# Nanobody substitutions against a Telluria group DUF6916 domain-containing protein

Target, the DUF6916 domain-containing protein: MASPLSYSFFADRIQQRFRVTAHAGVELQLLEAEQVAASLPGHQAFTLLFSGPLPALPQDIYTLDAPAHGELDLFLVPVAREGDAIHYQAIFN

Starting nanobody, numbered sequentially along the chain: QVQLQESGGGLVQAGGSLRLSCAASGSTVSENPMTWYRQAPGKQREWVATMLIDGDPFYASSVEGRFTLSRDNAKNTVYLQMNSLKPEDTAVYYCNLWNLGGNYWGQGTQVTVSS

The two are predicted to dock like this:
């Protein structure tokens, strides 16, 4: 069983929607999970890209309710606007 | 090595204006979201504004309409234009950059708004 903070946990949930628990009606859709090639031995660094609605959330830690799993905390950084959506990055070292 | 240097702070009367600068080296401002925070004595650090990679800014409600972000890619610098300043804007203002390399902060620039 994959850890909720592991690459494989998120890679299995691409396109799934994560509720932002403190912001009613706001969901983030996981668009990408990418492994970082220059990881240290025994450590798997990866990044996540989420898409969410306007208005943008400031960079902060958010509690997300993952489908069929429950709550997890992610530090999210808004990086770009794509049409009517904001893209957020999470970085795991 | 990513380094951020804020400048442009100072003492100004209420209703006045200041422009803060955040000059970056070791990373490109147009390739990273760039964020301003501020911290008043005895208070928690507060988000002020973020410039997204595509150049779109967004602001905390307390400063929207008064503060404006802009970016000069040739100088690798982000600016925060602060108009209609209030005593409650008094704080040390920090520039922030998060990327794969880490979480980087400048040393801050003091803004003091007298009534």
């Amino acid at each position: 069983m994959a850890s909720p903070l592991s690459y494989s946990f998120f890679a299995d949930r691409i396109q799934q929607r994560f509720r932002v628990t403190a912001h009613a009606g706001v969901e983030l859709q996981l668009l990408e999970a990418e492994q970082v090639a220059a990881s240290l031995p025994g450590h798997q660094a990866f990044t996540l890209l989420f898409s969410g609605p306007l208005p943008a959330l400031p960079q902060d830690i958010y509690t997300l309710d993952a489908p069929a799993h429950g709550e997890l905390d992610l530090f999210l950084v808004p990086v770009a606007r794509e049409g009517d959506a904001i893209h957020y990055q999470a970085i795991f070292n | 090595q990513v380094q951020l240097q804020e400048s442009g702070g100072g003492l100004v009367q209420a209703g006045g204006s200041l422009r803060l600068s955040c000059a970056a080296s070791g990373s490109t401002v147009s390739e990273n979201p760039m964020t301003w925070y501020r911290q008043a004595p005895g208070k928690q650090r507060e988000w002020v504004a973020t410039m997204l990679i595509d150049g779109d800014p967004f602001y905390a409600s307390s400063v929207e309409g008064r503060f404006t972000l802009s970016r000069d890619n040739a100088k690798n610098t982000v600016y925060l234009q602060m108009n209609s300043l209030k005593p409650e804007d008094t704080a040390v203002y920090y520039c922030n950059l998060w990327n794969l390399g880490g979480n980087y902060w400048g040393q801050g620039t003091q803004v003091t708004v007298s009534s």

All structures and binding effects were predicted by evaluating modelled interfaces, and none was measured.

## The surface around target Gln59

The first variant combined p.Leu52Ala, p.Ile53Thr, p.Asp56Asn and p.Asn96Phe. In CDR2, Leu52 had lain along target residues Pro78 to Arg81, Ile53 had packed and paired backbones with target Val79, and Asp56 had grazed target Arg81. In CDR3, Asn96 had hydrogen-bonded to target Gln59. Predicted binding went up, and this variant became the template.

Ala52 touched only target Val79, Thr53 added a hydrogen bond to that residue's backbone, Asn56 stayed peripheral, and Phe96 met target Phe75. Target Gln59 gained bonds from binder Thr35 and Thr50 and packing from Trp47, while binder Phe58 lost target Leu57 and Pro58. The polar bonds and aromatic pairing may have helped, but no substitution could be credited alone.

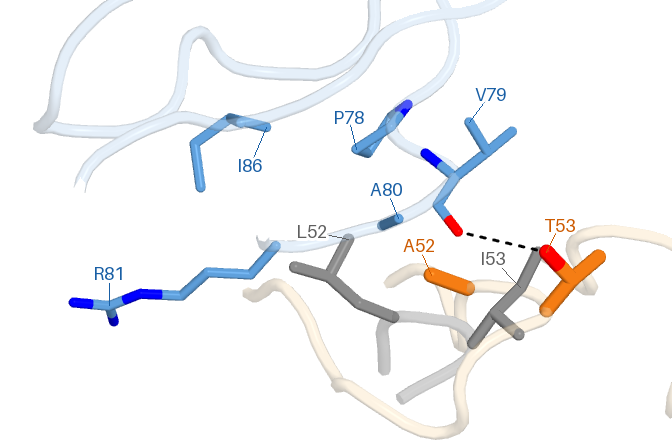
Substitutions p.Leu52Ala and p.Ile53Thr beside target Pro78 to Arg81, with old side chains gray, new ones orange and target residues blue. Dashes in these pictures mark polar contacts in a single prediction; a bond that most other predictions lack is treated as absent in the text.

Substitution p.Asn99Ser shortened a CDR3 residue whose backbone bonded to target Asn93. It was expected to weaken the complex greatly. Ser99 kept that bond, so the contacts did not explain the loss.

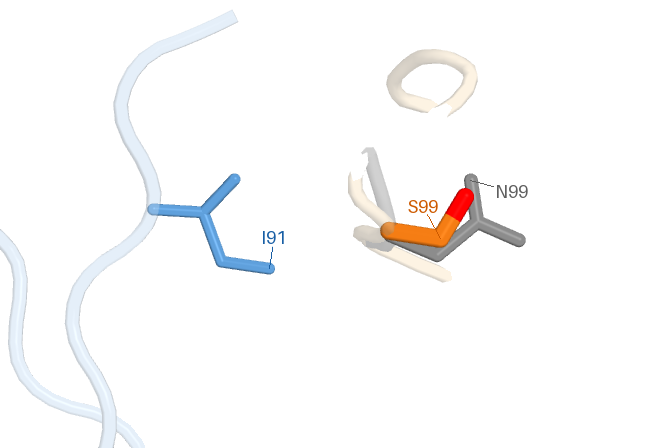
Substitution p.Asn99Ser near target Ile91.

In p.Thr50Leu, the replaced CDR2 threonine had bonded to target Gln59 and rested against target Pro78. The modelled variant looked like a far worse binder than the template. Leu50 touched both residues but could not supply the hydrogen bond, and binder Phe96 lost target Phe75. A larger, nonpolar side chain probably suited the glutamine's amide poorly.

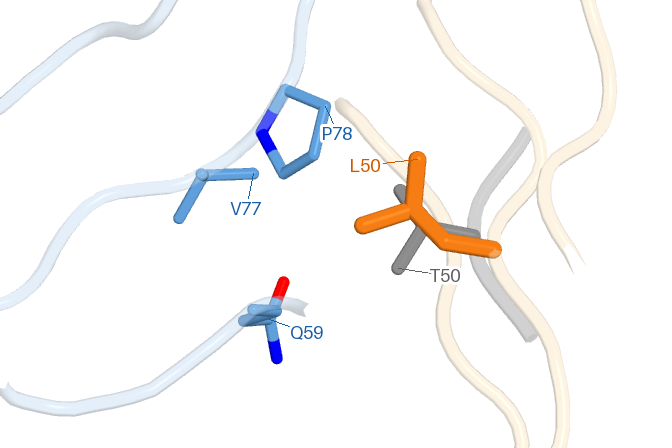
Substitution p.Thr50Leu with target Gln59, Val77 and Pro78.

## CDR2 and the target strand around Val79

Substitutions p.Ala52Gly, p.Asp54Gly, p.Asn99Glu and p.Leu100Lys came together. Ala52 had touched target Val79, while Asp54 had contacted target Ala80 and bonded to the Arg81 backbone. In CDR3, Asn99 and Leu100 had made backbone bonds to target Asn93, and Leu100 had packed against target Val36, Thr47 and Ile91. The predicted interaction suffered badly. No reliable binding pose emerged; the glycines may have loosened CDR2, or lysine may have mismatched a largely nonpolar patch.

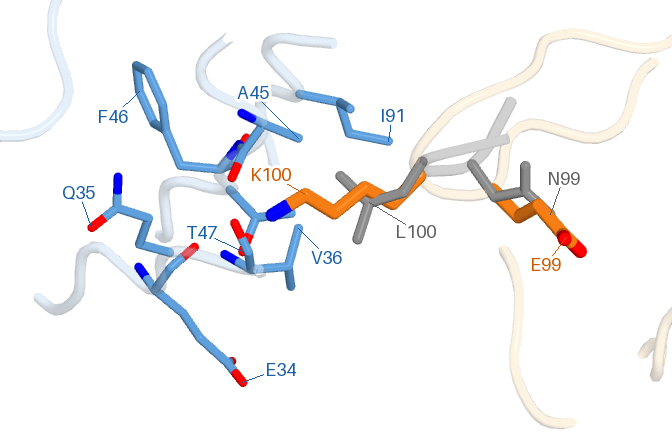
Substitutions p.Leu100Lys and p.Asn99Glu, overlaid on the template pose, near target Val36, Thr47 and Ile91.

Another variant carried p.Thr50Ser, p.Ala52Gly, p.Phe58Tyr and p.Gly102Ala. Thr50 had engaged target Gln59 and Pro78, Ala52 target Val79, and Phe58 target Ala56, Pro78 and Ile86; Gly102 had brushed target Asn93. According to the prediction, the set made the binder much worse at holding the target. Its placement was uncertain, and although each change was chemically modest, their effects could not be separated.

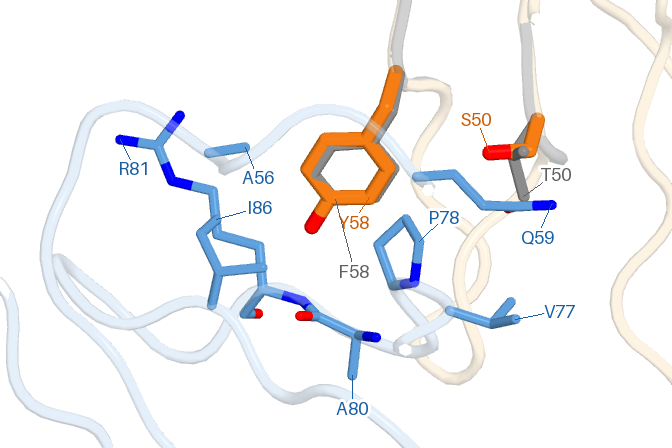
Substitutions p.Phe58Tyr and p.Thr50Ser, overlaid on the template pose, with target Ala56, Gln59, Pro78 and Ile86.

The combination of p.Thr50Tyr, p.Ala52Tyr, p.Asn56Gln and p.Phe58Glu altered the same CDR2 contacts with target Gln59, Pro78, Val79, Ala56 and Ile86, plus Asn56 at the fringe of target Arg81. The modelled association seemed to deteriorate sharply. The binder could not be positioned dependably, perhaps because the tyrosines crowded the strand or glutamate put a charge on nonpolar surface.

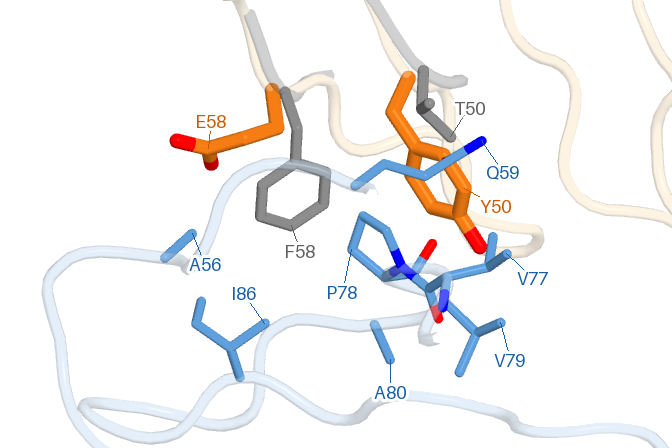
Substitutions p.Phe58Glu and p.Thr50Tyr, overlaid on the template pose, with target Ala56, Gln59, Pro78 and Ile86.

## The CDR3 tip

Substitution p.Leu100Ile changed the branching of the side chain lying against target Val36, Thr47 and Ile91. Predicted binding stayed about level, and the template was retained. Ile100 kept target Val36 and the backbone bond to Asn93, but exchanged Thr47 and Ile91 for Ala45 and Phe46. The patch apparently accepted either aliphatic shape.

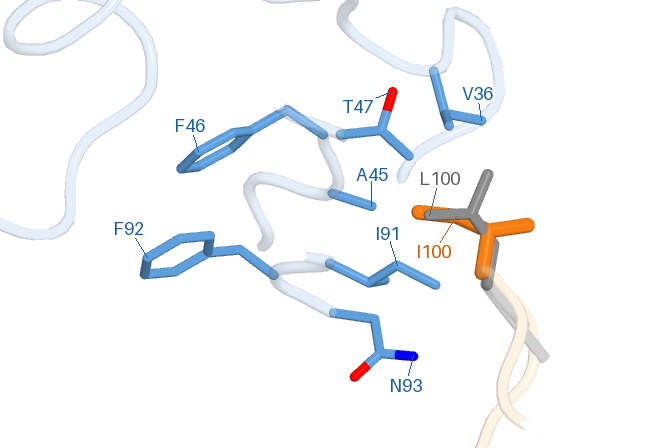
Substitution p.Leu100Ile with target Val36, Ala45, Phe46, Thr47 and Ile91.

Next came p.Ala52Leu, p.Asn99Pro, p.Leu100Met and p.Gly101Lys. These affected Ala52 on target Val79, Leu100 on its nonpolar patch, and the stretch from Asn99 to Gly101 beside target Asn93. They were expected to weaken the complex severely, and no convincing pose was found. Leu52 had been accommodated in the starting design, so distortion of CDR3, for example by proline, was a plausible cause.

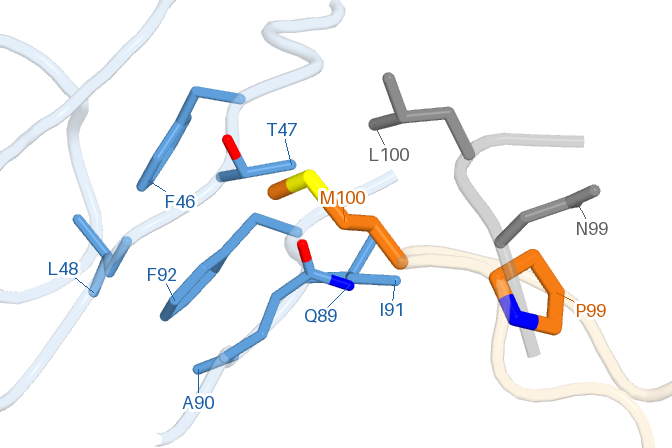
Substitutions p.Leu100Met and p.Asn99Pro, overlaid on the template pose, near target Phe46, Thr47 and Ile91.

## CDR1 and the neighbouring loops

One variant joined p.Pro33Val, p.Asp54Ser, p.Asn56Ser and p.Phe58Gly. Pro33 in CDR1 had rested on target Val77 and Val79, Asp54 and Asn56 had lain by target Arg81, and Phe58 had covered target Ala56, Pro78 and Ile86. In the model it looked like a much poorer binder than the template. Its pose was unresolved; removal of the aromatic ring was one of several possible causes.

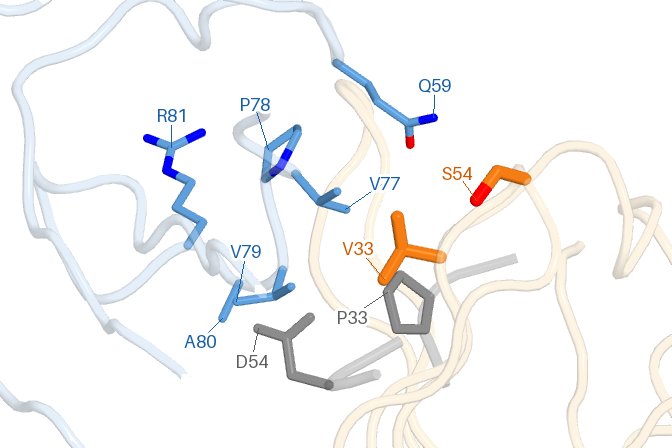
Substitutions p.Pro33Val and p.Asp54Ser beside target Val77 to Arg81.

Substitutions p.Pro33Lys, p.Thr53Val, p.Phe58Tyr and p.Phe96Tyr replaced the proline on the target valines, the threonine bonded to target Val79, and the phenylalanines facing target Pro78 and Phe75. The computed interaction suffered heavily, leaving no trustworthy pose. The set added polar groups at nonpolar contacts and removed the Thr53 hydroxyl, and either could have contributed.

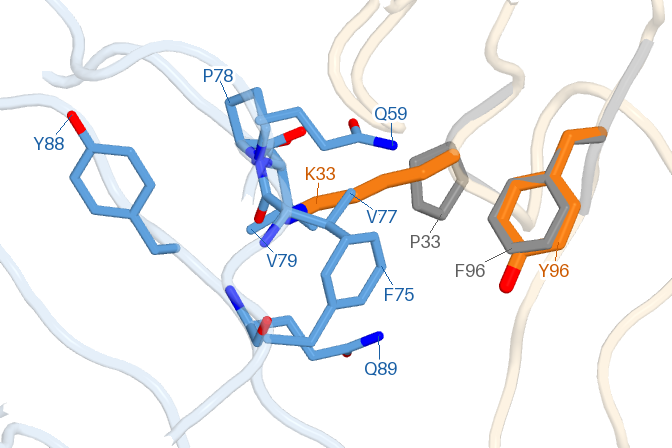
Substitutions p.Pro33Lys and p.Phe96Tyr, overlaid on the template pose, with target Phe75, Val77 and Val79.

Substitution p.Gly102Asp affected a CDR3 glycine that only skimmed target Asn93. According to the prediction, it left the binder far less able to hold the target, with no settled pose. So slight a contact did not explain this, but the loop may have needed glycine's backbone freedom.

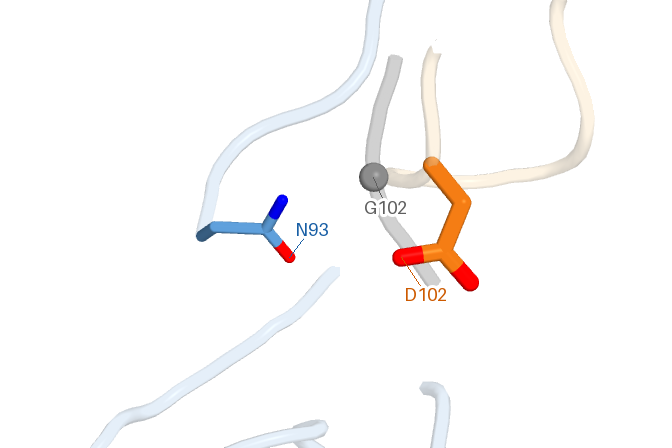
Substitution p.Gly102Asp near target Asn93.

With p.Pro33Tyr, p.Thr53Val, p.Asp54Val and p.Asn99His, the variant changed the packing on target Val77 and Val79 and residues bonded to target Val79, Arg81 and Asn93. Its predicted association seemed to deteriorate greatly. The arrangement was uncertain, but valines could not offer the side-chain hydrogen bonds available to threonine and aspartate, which may have contributed.

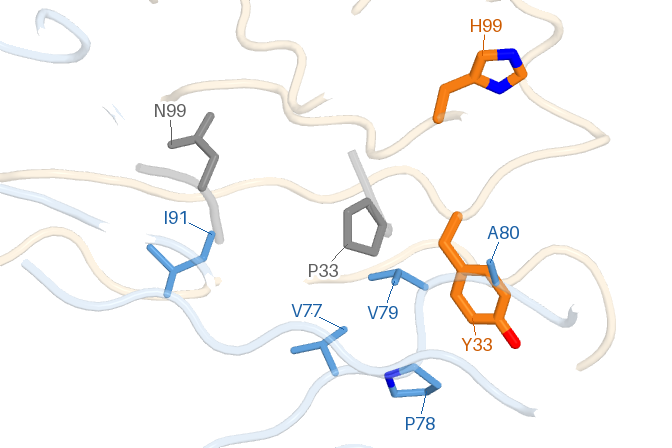
Substitutions p.Pro33Tyr and p.Asn99His near target Val77, Val79 and Ile91.

Substitution p.Pro33Met alone replaced the ring resting on target Val77 and Val79. Predicted binding fell steeply, and no credible pose remained. Since methionine is also nonpolar, proline's compactness or its restraint of CDR1 probably mattered, consistent with the other variants at this position.

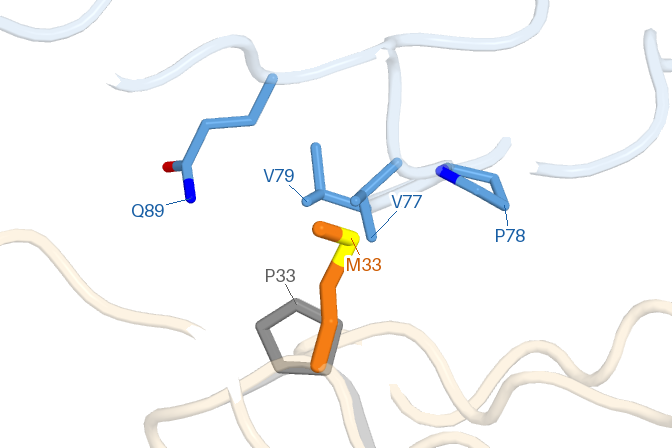
Substitution p.Pro33Met, overlaid on the template pose, with target Val77 and Val79.

Substitution p.Asp54Glu lengthened the residue that touched target Ala80 and bonded to the Arg81 backbone. It was expected to weaken the complex greatly, and the binder's position became unclear. The charge was unchanged, suggesting that aspartate's shorter reach suited the backbone bond.

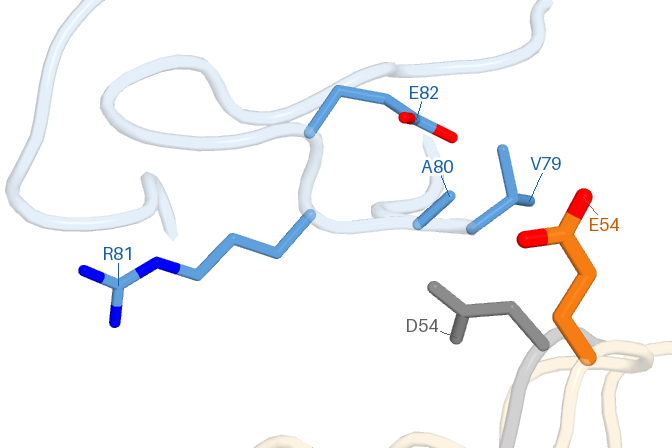
Substitution p.Asp54Glu beside target Val79 to Glu82.

## CDR3 and CDR2 across the target's strands

In p.Trp98Val, the replaced CDR3 tryptophan had spanned target Phe75, Val77 and Ile91. The modelled variant looked like a better binder than the template and took its place. Val98 touched only target Ile91, and binder Leu100 lost its backbone bond to target Asn93. These reduced contacts did not account for the gain, although a smaller side chain may have let the loop settle more easily.

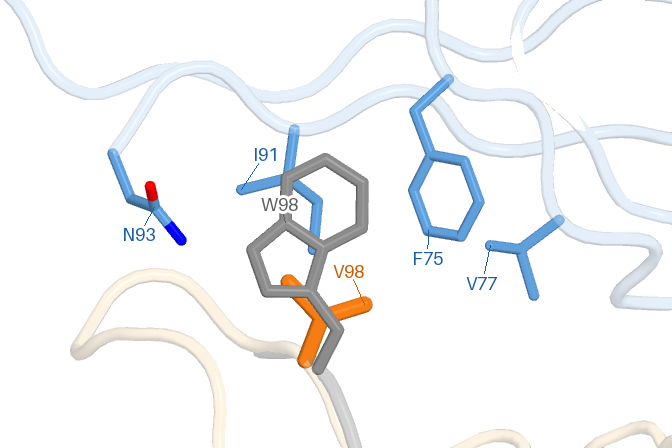
Substitution p.Trp98Val with target Phe75, Val77, Ile91 and Asn93.

Substitution p.Ala52Lys replaced the methyl group against target Val79. The predicted interaction suffered markedly, with no dependable pose. Both leucine and alanine had been accommodated here, so charge was a likelier obstacle than size alone.

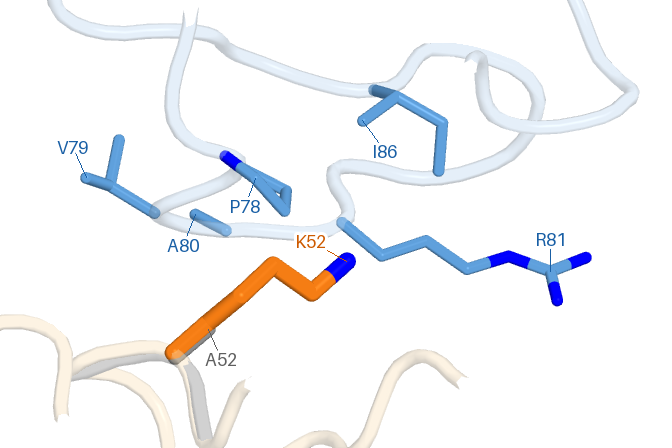
Substitution p.Ala52Lys, overlaid on the template pose, beside target Pro78 to Arg81.

Substitutions p.Thr50Glu, p.Asn56Asp, p.Asn99Tyr and p.Leu100Ile were combined. Thr50 had engaged target Gln59 and Pro78, Asn56 had grazed target Arg81, and Asn99 had bonded to target Asn93; Leu100 now lay on target Val36, Ala45, Phe46 and Thr47. According to the prediction, the binder became far worse at holding the target and could not be placed reliably. Asp56 and Ile100 had each been tolerated earlier, making positions 50 and 99 the likelier causes.

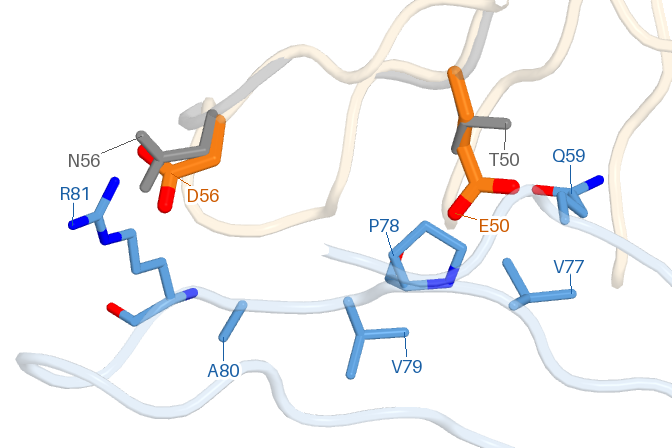
Substitutions p.Thr50Glu and p.Asn56Asp, overlaid on the template pose, with target Gln59, Pro78 and Arg81.

## The interface as a whole

The best design carried p.Leu52Ala, p.Ile53Thr, p.Asp56Asn, p.Asn96Phe and p.Trp98Val. It had a confidently modelled interface and was predicted to bind better than the starting nanobody.

Final sequence: QVQLQESGGGLVQAGGSLRLSCAASGSTVSENPMTWYRQAPGKQREWVATMATDGNPFYASSVEGRFTLSRDNAKNTVYLQMNSLKPEDTAVYYCFLVNLGGNYWGQGTQVTVSS

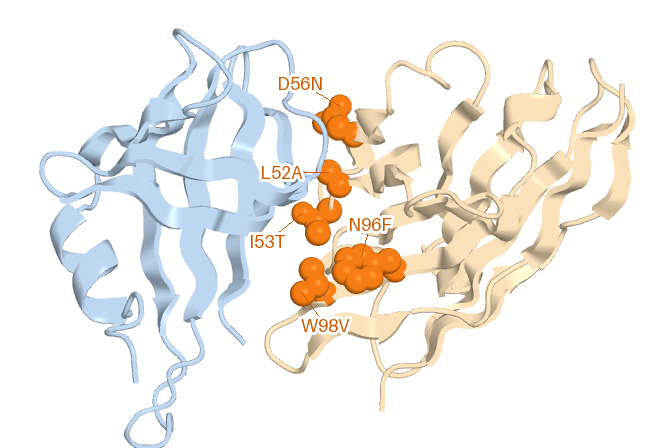
The whole final complex, with the target pale blue, the binder pale orange and side chains that differ from the start shown as orange spheres.

The predictions favored a binder that paired backbones with target Val79 through Thr53 and Asp54, with the short aspartate also reaching the target Arg81 backbone. Target Gln59 was served by hydroxyl-bearing binder residues Thr35, Tyr37 and Thr50, with Trp47 packed alongside.

Nonpolar contacts completed the favored interface: compact Pro33 on target Val77 and Val79, uncharged Ala52 on target Val79, Phe58 on target Ala56, Pro78 and Ile86, and Phe96 on target Phe75. In CDR3, the predictions preferred valine to tryptophan at position 98, by target Ile91, and accepted leucine or isoleucine at position 100, by target Val36.

They argued against charge at binder position 52, a bulky nonpolar residue at 50, a longer acid at 54 and replacement of Pro33. They also favored keeping binder Asn99 and Gly102, although the contacts gave little sign of their importance.